# Nanobody variants against an SRPBCC family protein

Target, an SRPBCC family protein from Actinomycetota: MAPKKIRYQSRSVETHVDATRDAVWQRIVAVIRNEVRPAQELSFEPPWRFAYEVDTADSALDFWQSTVLIRDDGPTCHIAWGLVFDPEPSEAAVDESVEILARMQASLDAIAAELA

Starting nanobody (VHH, 126 residues): QVQLVESGGGLVQPGGSLRLSCAASGFSIDSDEIKSMGWFRQAPGQGLEAVAAIYRKSGRTYYADSVKGRFTISRDNSKNTLYLQMNSLRAEDTAVYYCAAKLRAGWYGASDYDYWGQGTLVTVSS

Co-folded model of the target and the binder:
């Protein structure tokens, strides 16, 4: 019997920013390191890609990895921020994932407002 | 009636030490409801800065880069109290220090904490 492919849940938020990719990068890296506080940085590719894993010991999630991607559009940019979590999440994990995504969107909106 | 009360602030010379305490009442700091406790500070004319935090269940700690190696967060569940040991104090550590507790997992920014103390002033000057 072949091993089953693990299908994690995947969600994202995104926004357009009227500022350079470098400016947005500095702000989002600070938010992630100071406010999310990853247990492990999985990739760090300035100024466009930051992937990390979060410790879930105090969370309803059993698995949490996230990735920021920033696309350069010249004087402006587009930032996407993904959440990958439990393949078969509990009801509590689903609820918490919604809260996490809302908080990610609020962070992007705040960065966009600050830099505009 | 949830309450956090900080104490231990004061005037100290550069290079000195202080220990801040945060006595909690109306809840247990070891309760499953509490996901993390931490310390924030606000210097004159500045926003809130996260200083240190401790995750309730795992005991994992966080420190701002500006205080790593100098400050130590700890808790004593039997006294329902959170502590911040501050060593090698510098003038730039001058601020009002706040204790805070959060009920939700996830982010650790100031807006993510649910309960706050009134603050205690730390002044570092020669």
């Amino acid at each position: 019997m072949a091993p089953k492919k693990i299908r994690y849940q995947s969600r994202s938020v995104e926004t357009h920013v009227d500022a350079t990719r470098d400016a947005v990068w500095q702000r989002i890296v600070a938010v992630i390191r100071n406010e999310v506080r990853p247990a492990q940085e999985l990739s760090f590719e300035p100024p466009w890609r930051f992937a990390y894993e979060v410790d879930t010991a105090d969370s309803a999630l059993d698995f949490w990895q996230s990735t920021v991607l920033i696309r350069d559009d010249g004087p402006t940019c587009h930032i996407a921020w993904g959440l990958v979590f439990d393949p078969e999440p509990s009801e509590a994990a689903v609820d918490e994932s919604v809260e996490i995504l809302a908080r990610m969107q609020a962070s992007l909106d705040a960065i966009a407002a600050e830099l505009a | 009636q949830v309450q956090l009360v900080e104490s231990g602030g004061g005037l100290v010379q550069p290079g000195g030490s202080l220990r801040l305490s945060c006595a909690a009442s109306g809840f247990s700091i070891d309760s499953d409801e509490i996901k993390s406790m931490g310390w924030f500070r606000q210097a004159p004319g500045q926003g809130l800065e996260a200083v240190a935090a401790i995750y309730r269940k795992s005991g994992r700690t966080y420190y701002a880069d500006s205080v790593k190696g100098r400050f130590t967060i700890s808790r004593d569940n039997s006294k329902n109290t959170l502590y911040l040991q501050m060593n090698s104090l510098r003038a730039e550590d001058t601020a009002v220090y706040y204790c805070a507790a959060k009920l939700r997992a996830g982010w650790y920014g100031a807006s993510d904490y649910d309960y706050w103390g009134q603050g205690t002033l730390v002044t570092v000057s020669s």

## The site

The binder's CDR3 lies against a largely helical patch of the target, formed by Glu35, Val36, Arg103 and Met104 together with Trp81 from a strand. CDR2 faces target loops carrying Arg37, Asp55 and Asp58. Numbering runs sequentially along each chain and follows no antibody scheme.

All structures here, and every gain, loss or tie, are computed rather than measured. Each variant is compared with the parent sequence, meaning the best design up to that point.

## CDR2, CDR1 and the target's Asp58 loop

The first variant combines Tyr55→Thr in CDR2 with Ala105→Ser in CDR3. Tyr55 only grazes target Arg37 and Asp58, while Ala105 rests on target Ser59. The pair comes out far ahead in the prediction and becomes the parent sequence.

Thr55 lies against target Asp58 and hydrogen-bonds to it, Ser105 bonds to that residue's backbone, and the backbone of binder Ser58 also gains a bond to it. Binder Tyr108 loses a backbone bond to target Arg37. Better polar pairing around the aspartate probably explains the gain, though this variant alone cannot divide the credit.

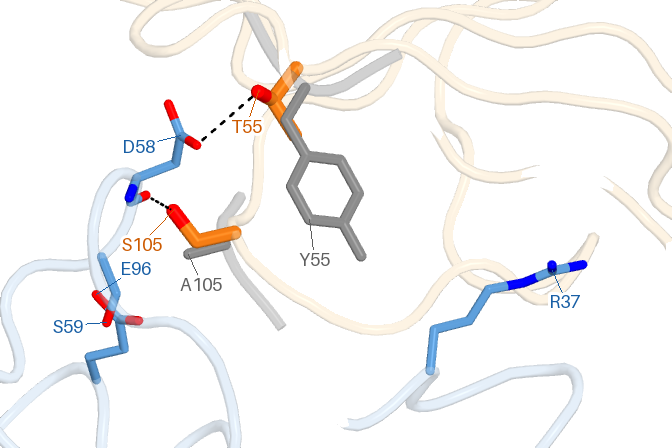
Tyr55→Thr and Ala105→Ser, with old side chains in gray, new ones in orange, and target Arg37, Asp58, Ser59 and Glu96 in blue. Here and below, any dashes link polar atoms that lie close in one sampled model; the text goes by what most predictions agree on, which may be fewer bonds.

Ser36→Gly removes a CDR1 side chain that has no lasting contact with the target. The predicted effect is positive, and the substitution is kept. Glycine makes no steady contact either, so the interface contacts do not explain the gain.

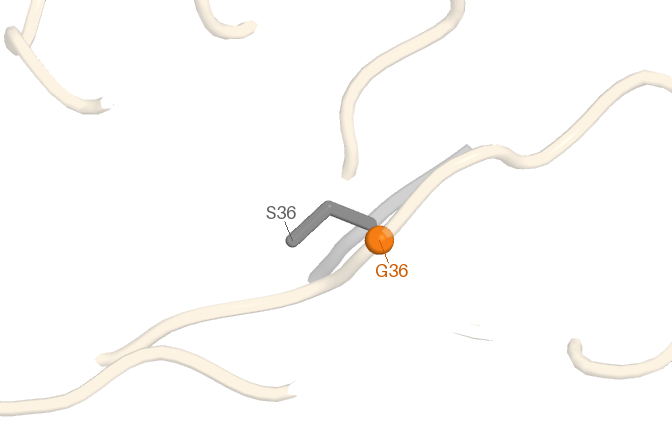
Ser36→Gly, with no target residue near enough to draw.

Thr55→Tyr restores the starting residue in place of the threonine bonded to target Asp58. Predicted binding is much weaker, so Thr55 stays. Tyrosine only brushes target Arg37 and Asp58. Binder Ser58 and Tyr63 lose backbone bonds to target Asp58 and Arg37, respectively, although binder Tyr108 regains its own to Arg37. This isolates position 55, where a short hydroxyl side chain seems to fit the aspartate far better than a bulky ring.

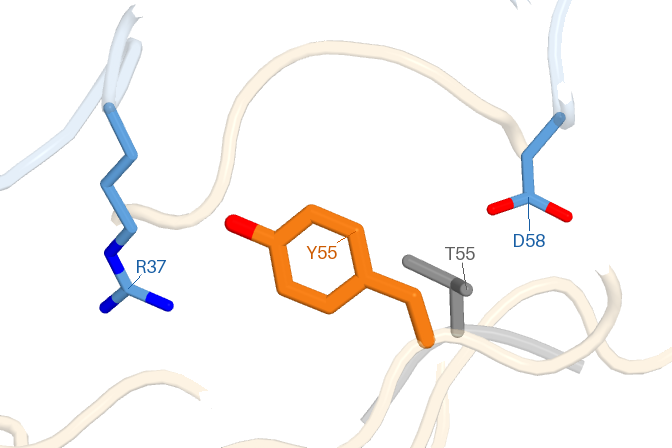
Thr55→Tyr beside target Arg37 and Asp58.

Next door, Arg56→Tyr replaces a residue in marginal contact with target Asp58. The variant comes out behind in the prediction and is dropped. Tyrosine's contact is just as marginal, leaving the loss unexplained, though removing a positive charge near an acidic loop may contribute.

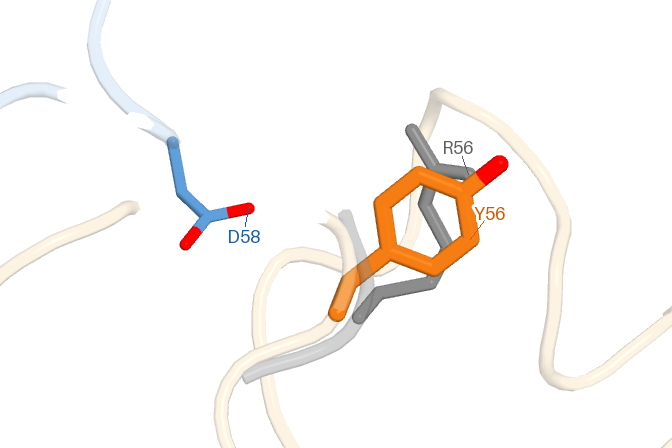
Arg56→Tyr near target Asp58.

## The helical patch and the loops beside it

Trp107→Phe shrinks the CDR3 ring that nestles among target Glu35, Val36, Trp81, Arg103 and Met104. Predicted affinity is higher, and Phe107 joins the parent sequence. It touches the same residues, while binder Asp112 settles against target Arg103 and binder Ser105 loses its bond to the target Asp58 backbone. The smaller, wholly nonpolar ring may sit more comfortably in this partly hydrophobic hollow.

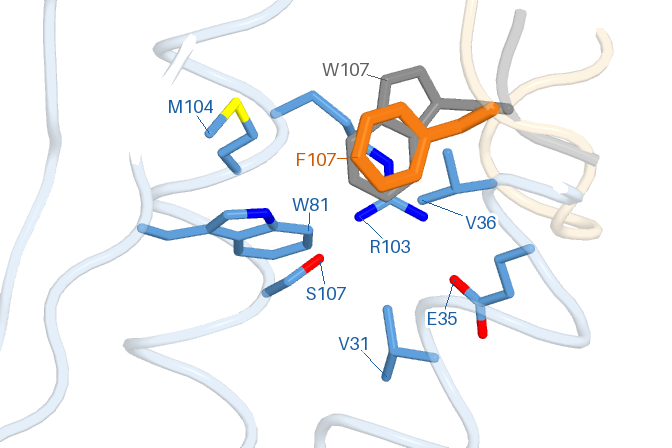
Trp107→Phe among target residues including Glu35, Val36, Trp81, Arg103 and Met104.

In CDR2, Arg60→His changes a residue that lies against target Asp55 and forms a salt bridge with it. The substitution is computed to be unfavorable, and Arg60 remains. Histidine makes no stable target contact, and binder Thr55 loses its packing against target Asp58. Being shorter and mostly uncharged, histidine probably cannot replace the ion pair.

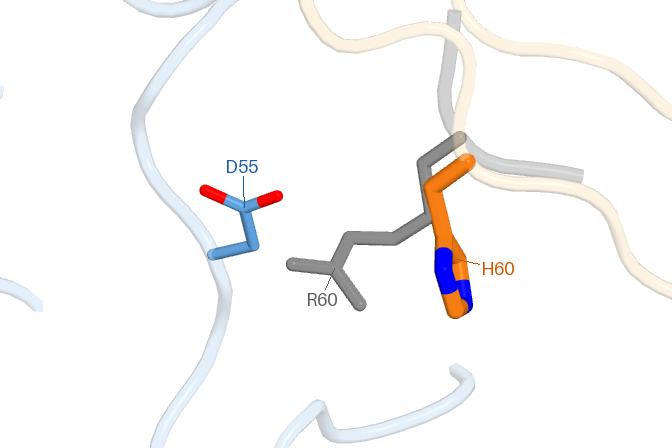
Arg60→His opposite target Asp55.

Tyr108→Arg alters a CDR3 residue whose backbone hydrogen-bonds to the backbone of target Glu35. It comes out far behind in the prediction and is discarded. Arginine keeps that bond, adds others to the backbones of target Val36 and Asp55, and leans on target Arg37. Binder Ser105 and Ser111 gain contacts with target Glu96 and Arg103, respectively, but binder Ser58 loses its side-chain bond to target Asp58. Losing the ring and placing a positive charge beside target Arg37 may cost more than the added contacts return.

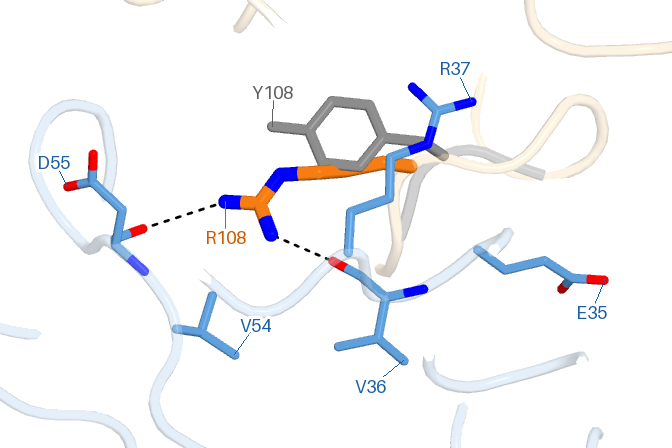
Tyr108→Arg with target Glu35, Val36, Arg37, Val54 and Asp55.

Lys57→Tyr in CDR2 is paired with Tyr108→Leu in CDR3. The old residues bond through their backbones, Lys57 to target Asp58 and Tyr108 to target Glu35. Predicted affinity is much lower, and neither substitution is kept. The binder cannot be placed reliably on the target, so there are no new contacts to interpret, and neither substitution can be singled out.

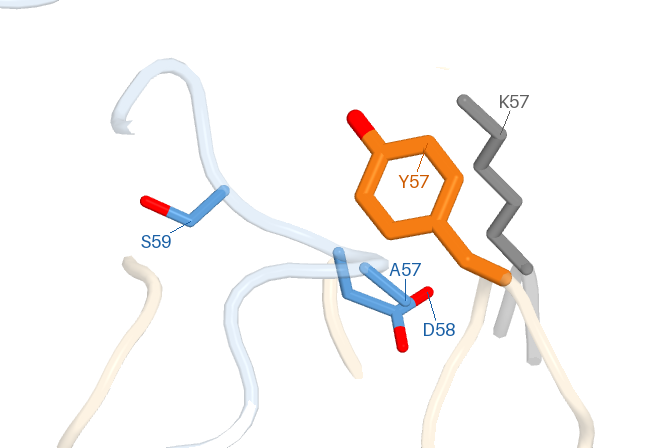
Lys57→Tyr near target Ala57, Asp58 and Ser59, with the variant overlaid on the earlier design's pose.

Phe107→Val puts a small branched side chain where the ring meets target Glu35, Val36, Trp81, Arg103 and Met104. The predicted effect is strongly negative, so Phe107 stays. The modelled complex is too uncertain to assign contacts. Valine is presumably too short to fill the hollow, which suggests that hydrophobicity alone is not enough here.

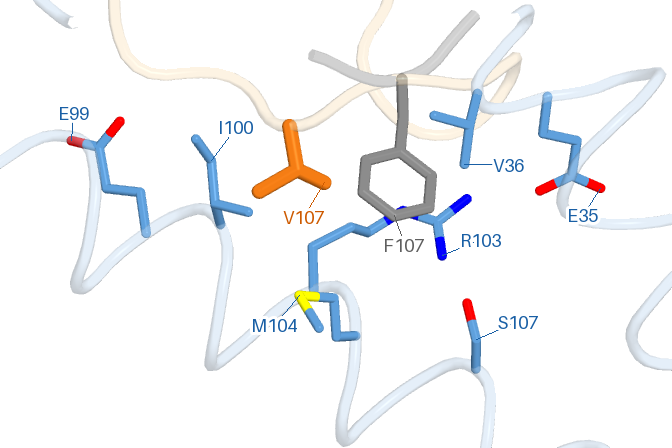
Phe107→Val overlaid on the earlier design's pose, with target residues including Glu35, Val36, Ile100, Arg103 and Met104.

## The CDR2 hydroxyls at target Asp58

Ser58→Tyr enlarges a binder residue that hydrogen-bonds to target Asp58 through its side chain and its backbone. Predicted binding is weaker, and the serine is retained. Tyrosine preserves the backbone bond and rests against target Ala57 and Asp58, but the side-chain bond is gone. The added packing is apparently a poor trade for a hydroxyl held close to the carboxylate.

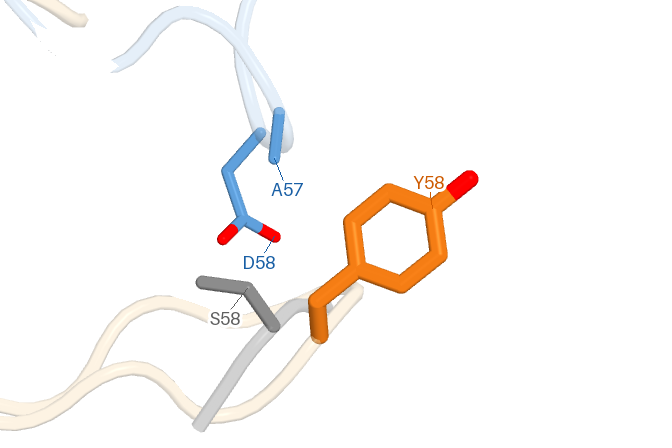
Ser58→Tyr against target Ala57 and Asp58.

Thr55→Ser takes a methyl group from the residue that packs against target Asp58 and bonds to it. This variant comes out behind in the prediction and is set aside. Serine hardly reaches the aspartate, and binder Arg60 loses its packing against target Asp55. Threonine's branch probably helps orient the hydroxyl, so serine may be too mobile where tyrosine is too large.

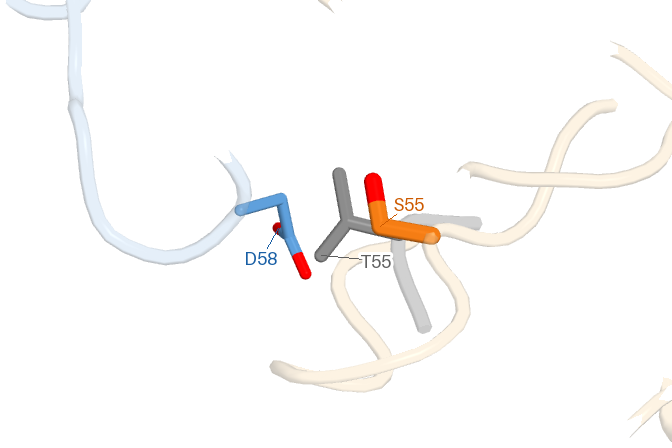
Thr55→Ser next to target Asp58.

## Around target Glu35 and Arg37

Tyr108→Phe removes the ring hydroxyl from the residue whose backbone pairs with that of target Glu35. Predicted affinity is essentially unchanged, and the parent sequence keeps tyrosine. The backbone bond persists. The hydroxyl appears dispensable, and the contrast with arginine suggests that an uncharged aromatic ring suits this position.

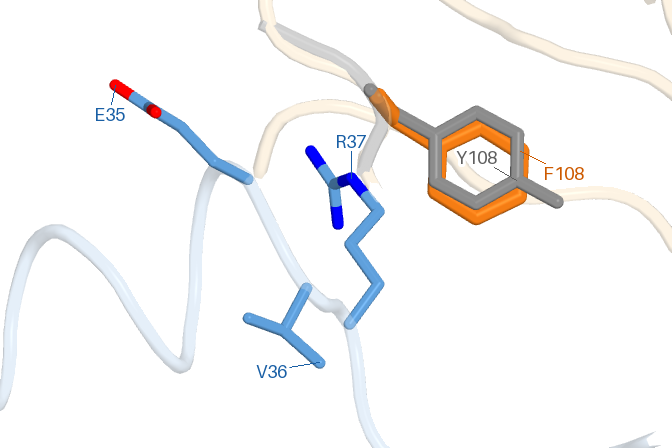
Tyr108→Phe alongside target Glu35, Val36 and Arg37.

Tyr62→Phe in CDR2 comes together with Gly109→Asn in CDR3. Tyr62 lies against target Arg37, and Gly109 skims target Glu35. The combination is computed to be unfavorable and is not adopted. Phe62 still meets target Arg37 and Asn109 presses on target Glu35, while binder Thr55 loses its packing against target Asp58. Crowding at 109 could be responsible, but so could the missing hydroxyl at 62.

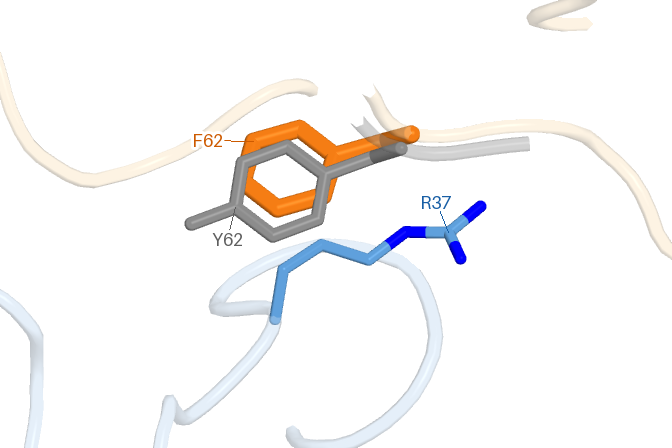
Tyr62→Phe beside target Arg37.

Gly109→Lys changes only the glycine, with its faint contact to target Glu35. The predicted effect is negative, so Gly109 remains. Lysine lies against the glutamate and forms a salt bridge, and binder Lys57, Ser58 and Tyr108 gain contacts with target Ala57, Asp55 and Val36, respectively. However, target Asp58 loses its hydrogen bonds from binder Ser58 and its packing with binder Thr55. A side chain at 109 may shift the binder enough to disturb CDR2, which would also fit the asparagine variant.

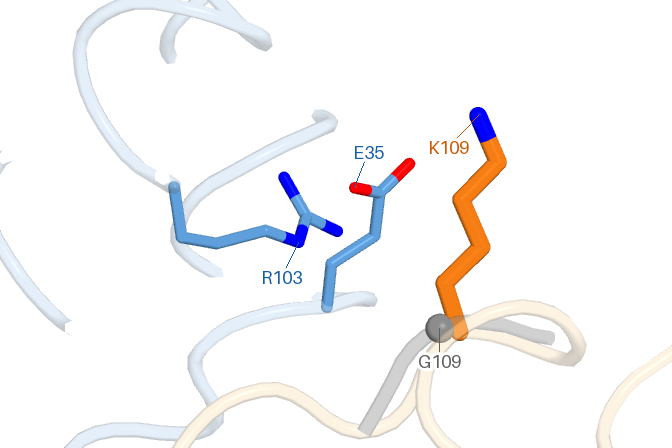
Gly109→Lys with target Glu35 and Arg103.

## Target Asp58, Glu96 and Arg103

Ser58→Gly strips the side chain from the CDR2 serine that hydrogen-bonds to target Asp58. Predicted affinity is lower, and the variant is dropped. Glycine holds no steady target contact, even through its backbone. Together with the tyrosine result, this points to a need for a short hydrogen-bond donor.

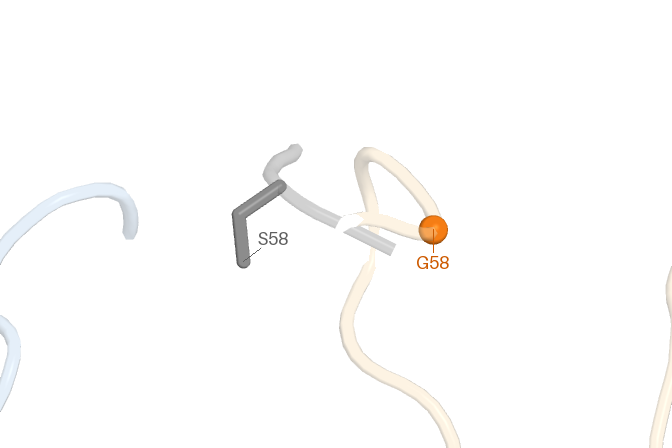
Ser58→Gly, with the old binder overlaid on the new pose and no target residue close enough to draw.

Asp112→Gly removes a CDR3 carboxylate that rests against target Arg103 in a salt bridge, but also sits near the like charge of target Glu35. The substitution is computed to be highly unfavorable, and Asp112 is retained. Glycine scarcely contacts the arginine. Binder Lys35 gains a salt bridge to target Glu96, and binder Arg104 meets target Glu99 while approaching the positive charge of target Arg103. The original ion pair likely outweighs any repulsion from the nearby glutamate.

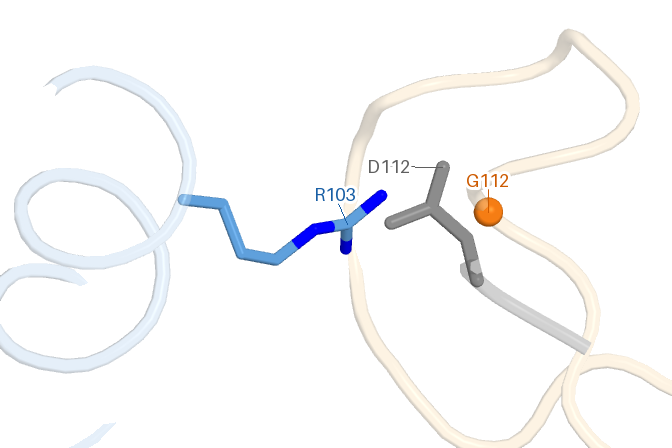
Asp112→Gly facing target Arg103.

Ser105→Arg and Tyr108→Asp add opposite charges to CDR3. In the parent sequence, Ser105 hydrogen-bonds to target Glu96, and Tyr108 makes its backbone bond with target Glu35. The pair comes out behind in the prediction and is not carried forward. Arg105 forms a salt bridge with target Glu96, bonds to the target Asp58 backbone, and lies against those residues and target Ser59. Asp108 keeps the backbone bond and adds another to target Arg37, which it also leans on. Losing the ring or partly burying the new charges may offset these contacts, but the substitutions' effects cannot be separated.

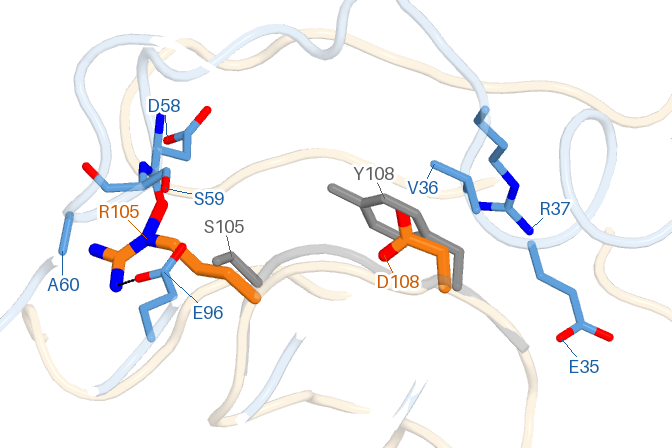
Ser105→Arg and Tyr108→Asp with target residues including Glu35, Arg37, Asp58, Ser59 and Glu96.

Ser111→Arg lengthens a CDR3 residue that only just reaches target Arg103. The predicted effect is about neutral, and the parent sequence stands. The new arginine lies against the target's arginine, where added packing and charge repulsion may roughly cancel.

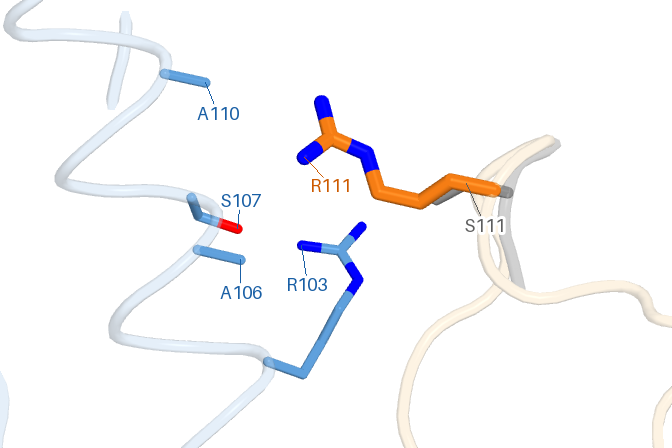
Ser111→Arg near target Arg103, Ala106, Ser107 and Ala110.

## The whole interface

The best design carries Ser36→Gly, Tyr55→Thr, Ala105→Ser and Trp107→Phe. It comes out far ahead of the starting nanobody in the prediction, and its interface is modelled with confidence.

Final sequence: QVQLVESGGGLVQPGGSLRLSCAASGFSIDSDEIKGMGWFRQAPGQGLEAVAAITRKSGRTYYADSVKGRFTISRDNSKNTLYLQMNSLRAEDTAVYYCAAKLRSGFYGASDYDYWGQGTLVTVSS

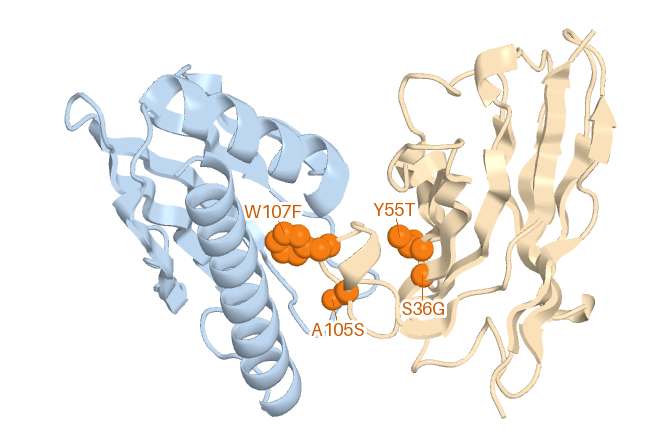
The final complex, with the target in pale blue, the binder in pale orange and the side chains that differ from the start as orange spheres.

In CDR3, the predictions favor an aromatic ring at 107 in the hollow by target Val36, Trp81 and Met104, with phenylalanine ahead of tryptophan. They also favor aspartate at 112 to pair with target Arg103, tyrosine or phenylalanine at 108, and glycine at 109. Position 111 accepts serine or arginine. Binder Ser105 bonds to target Glu96, but its contribution is never isolated.

In CDR2, they favor short hydroxyl side chains, Thr55 and Ser58, around target Asp58, and Arg60 to pair with target Asp55. Binder Arg56, like Gly36 in CDR1, is preferred for reasons the contacts do not reveal.

The predictions argue against a small side chain at binder position 107, arginine at 108, bulky rings at 55 or 58, trimming the side chains at those same positions, and giving up the salt bridges at 60 or 112. They also favor protecting the hydrogen bonds to target Asp58 over adding contacts elsewhere.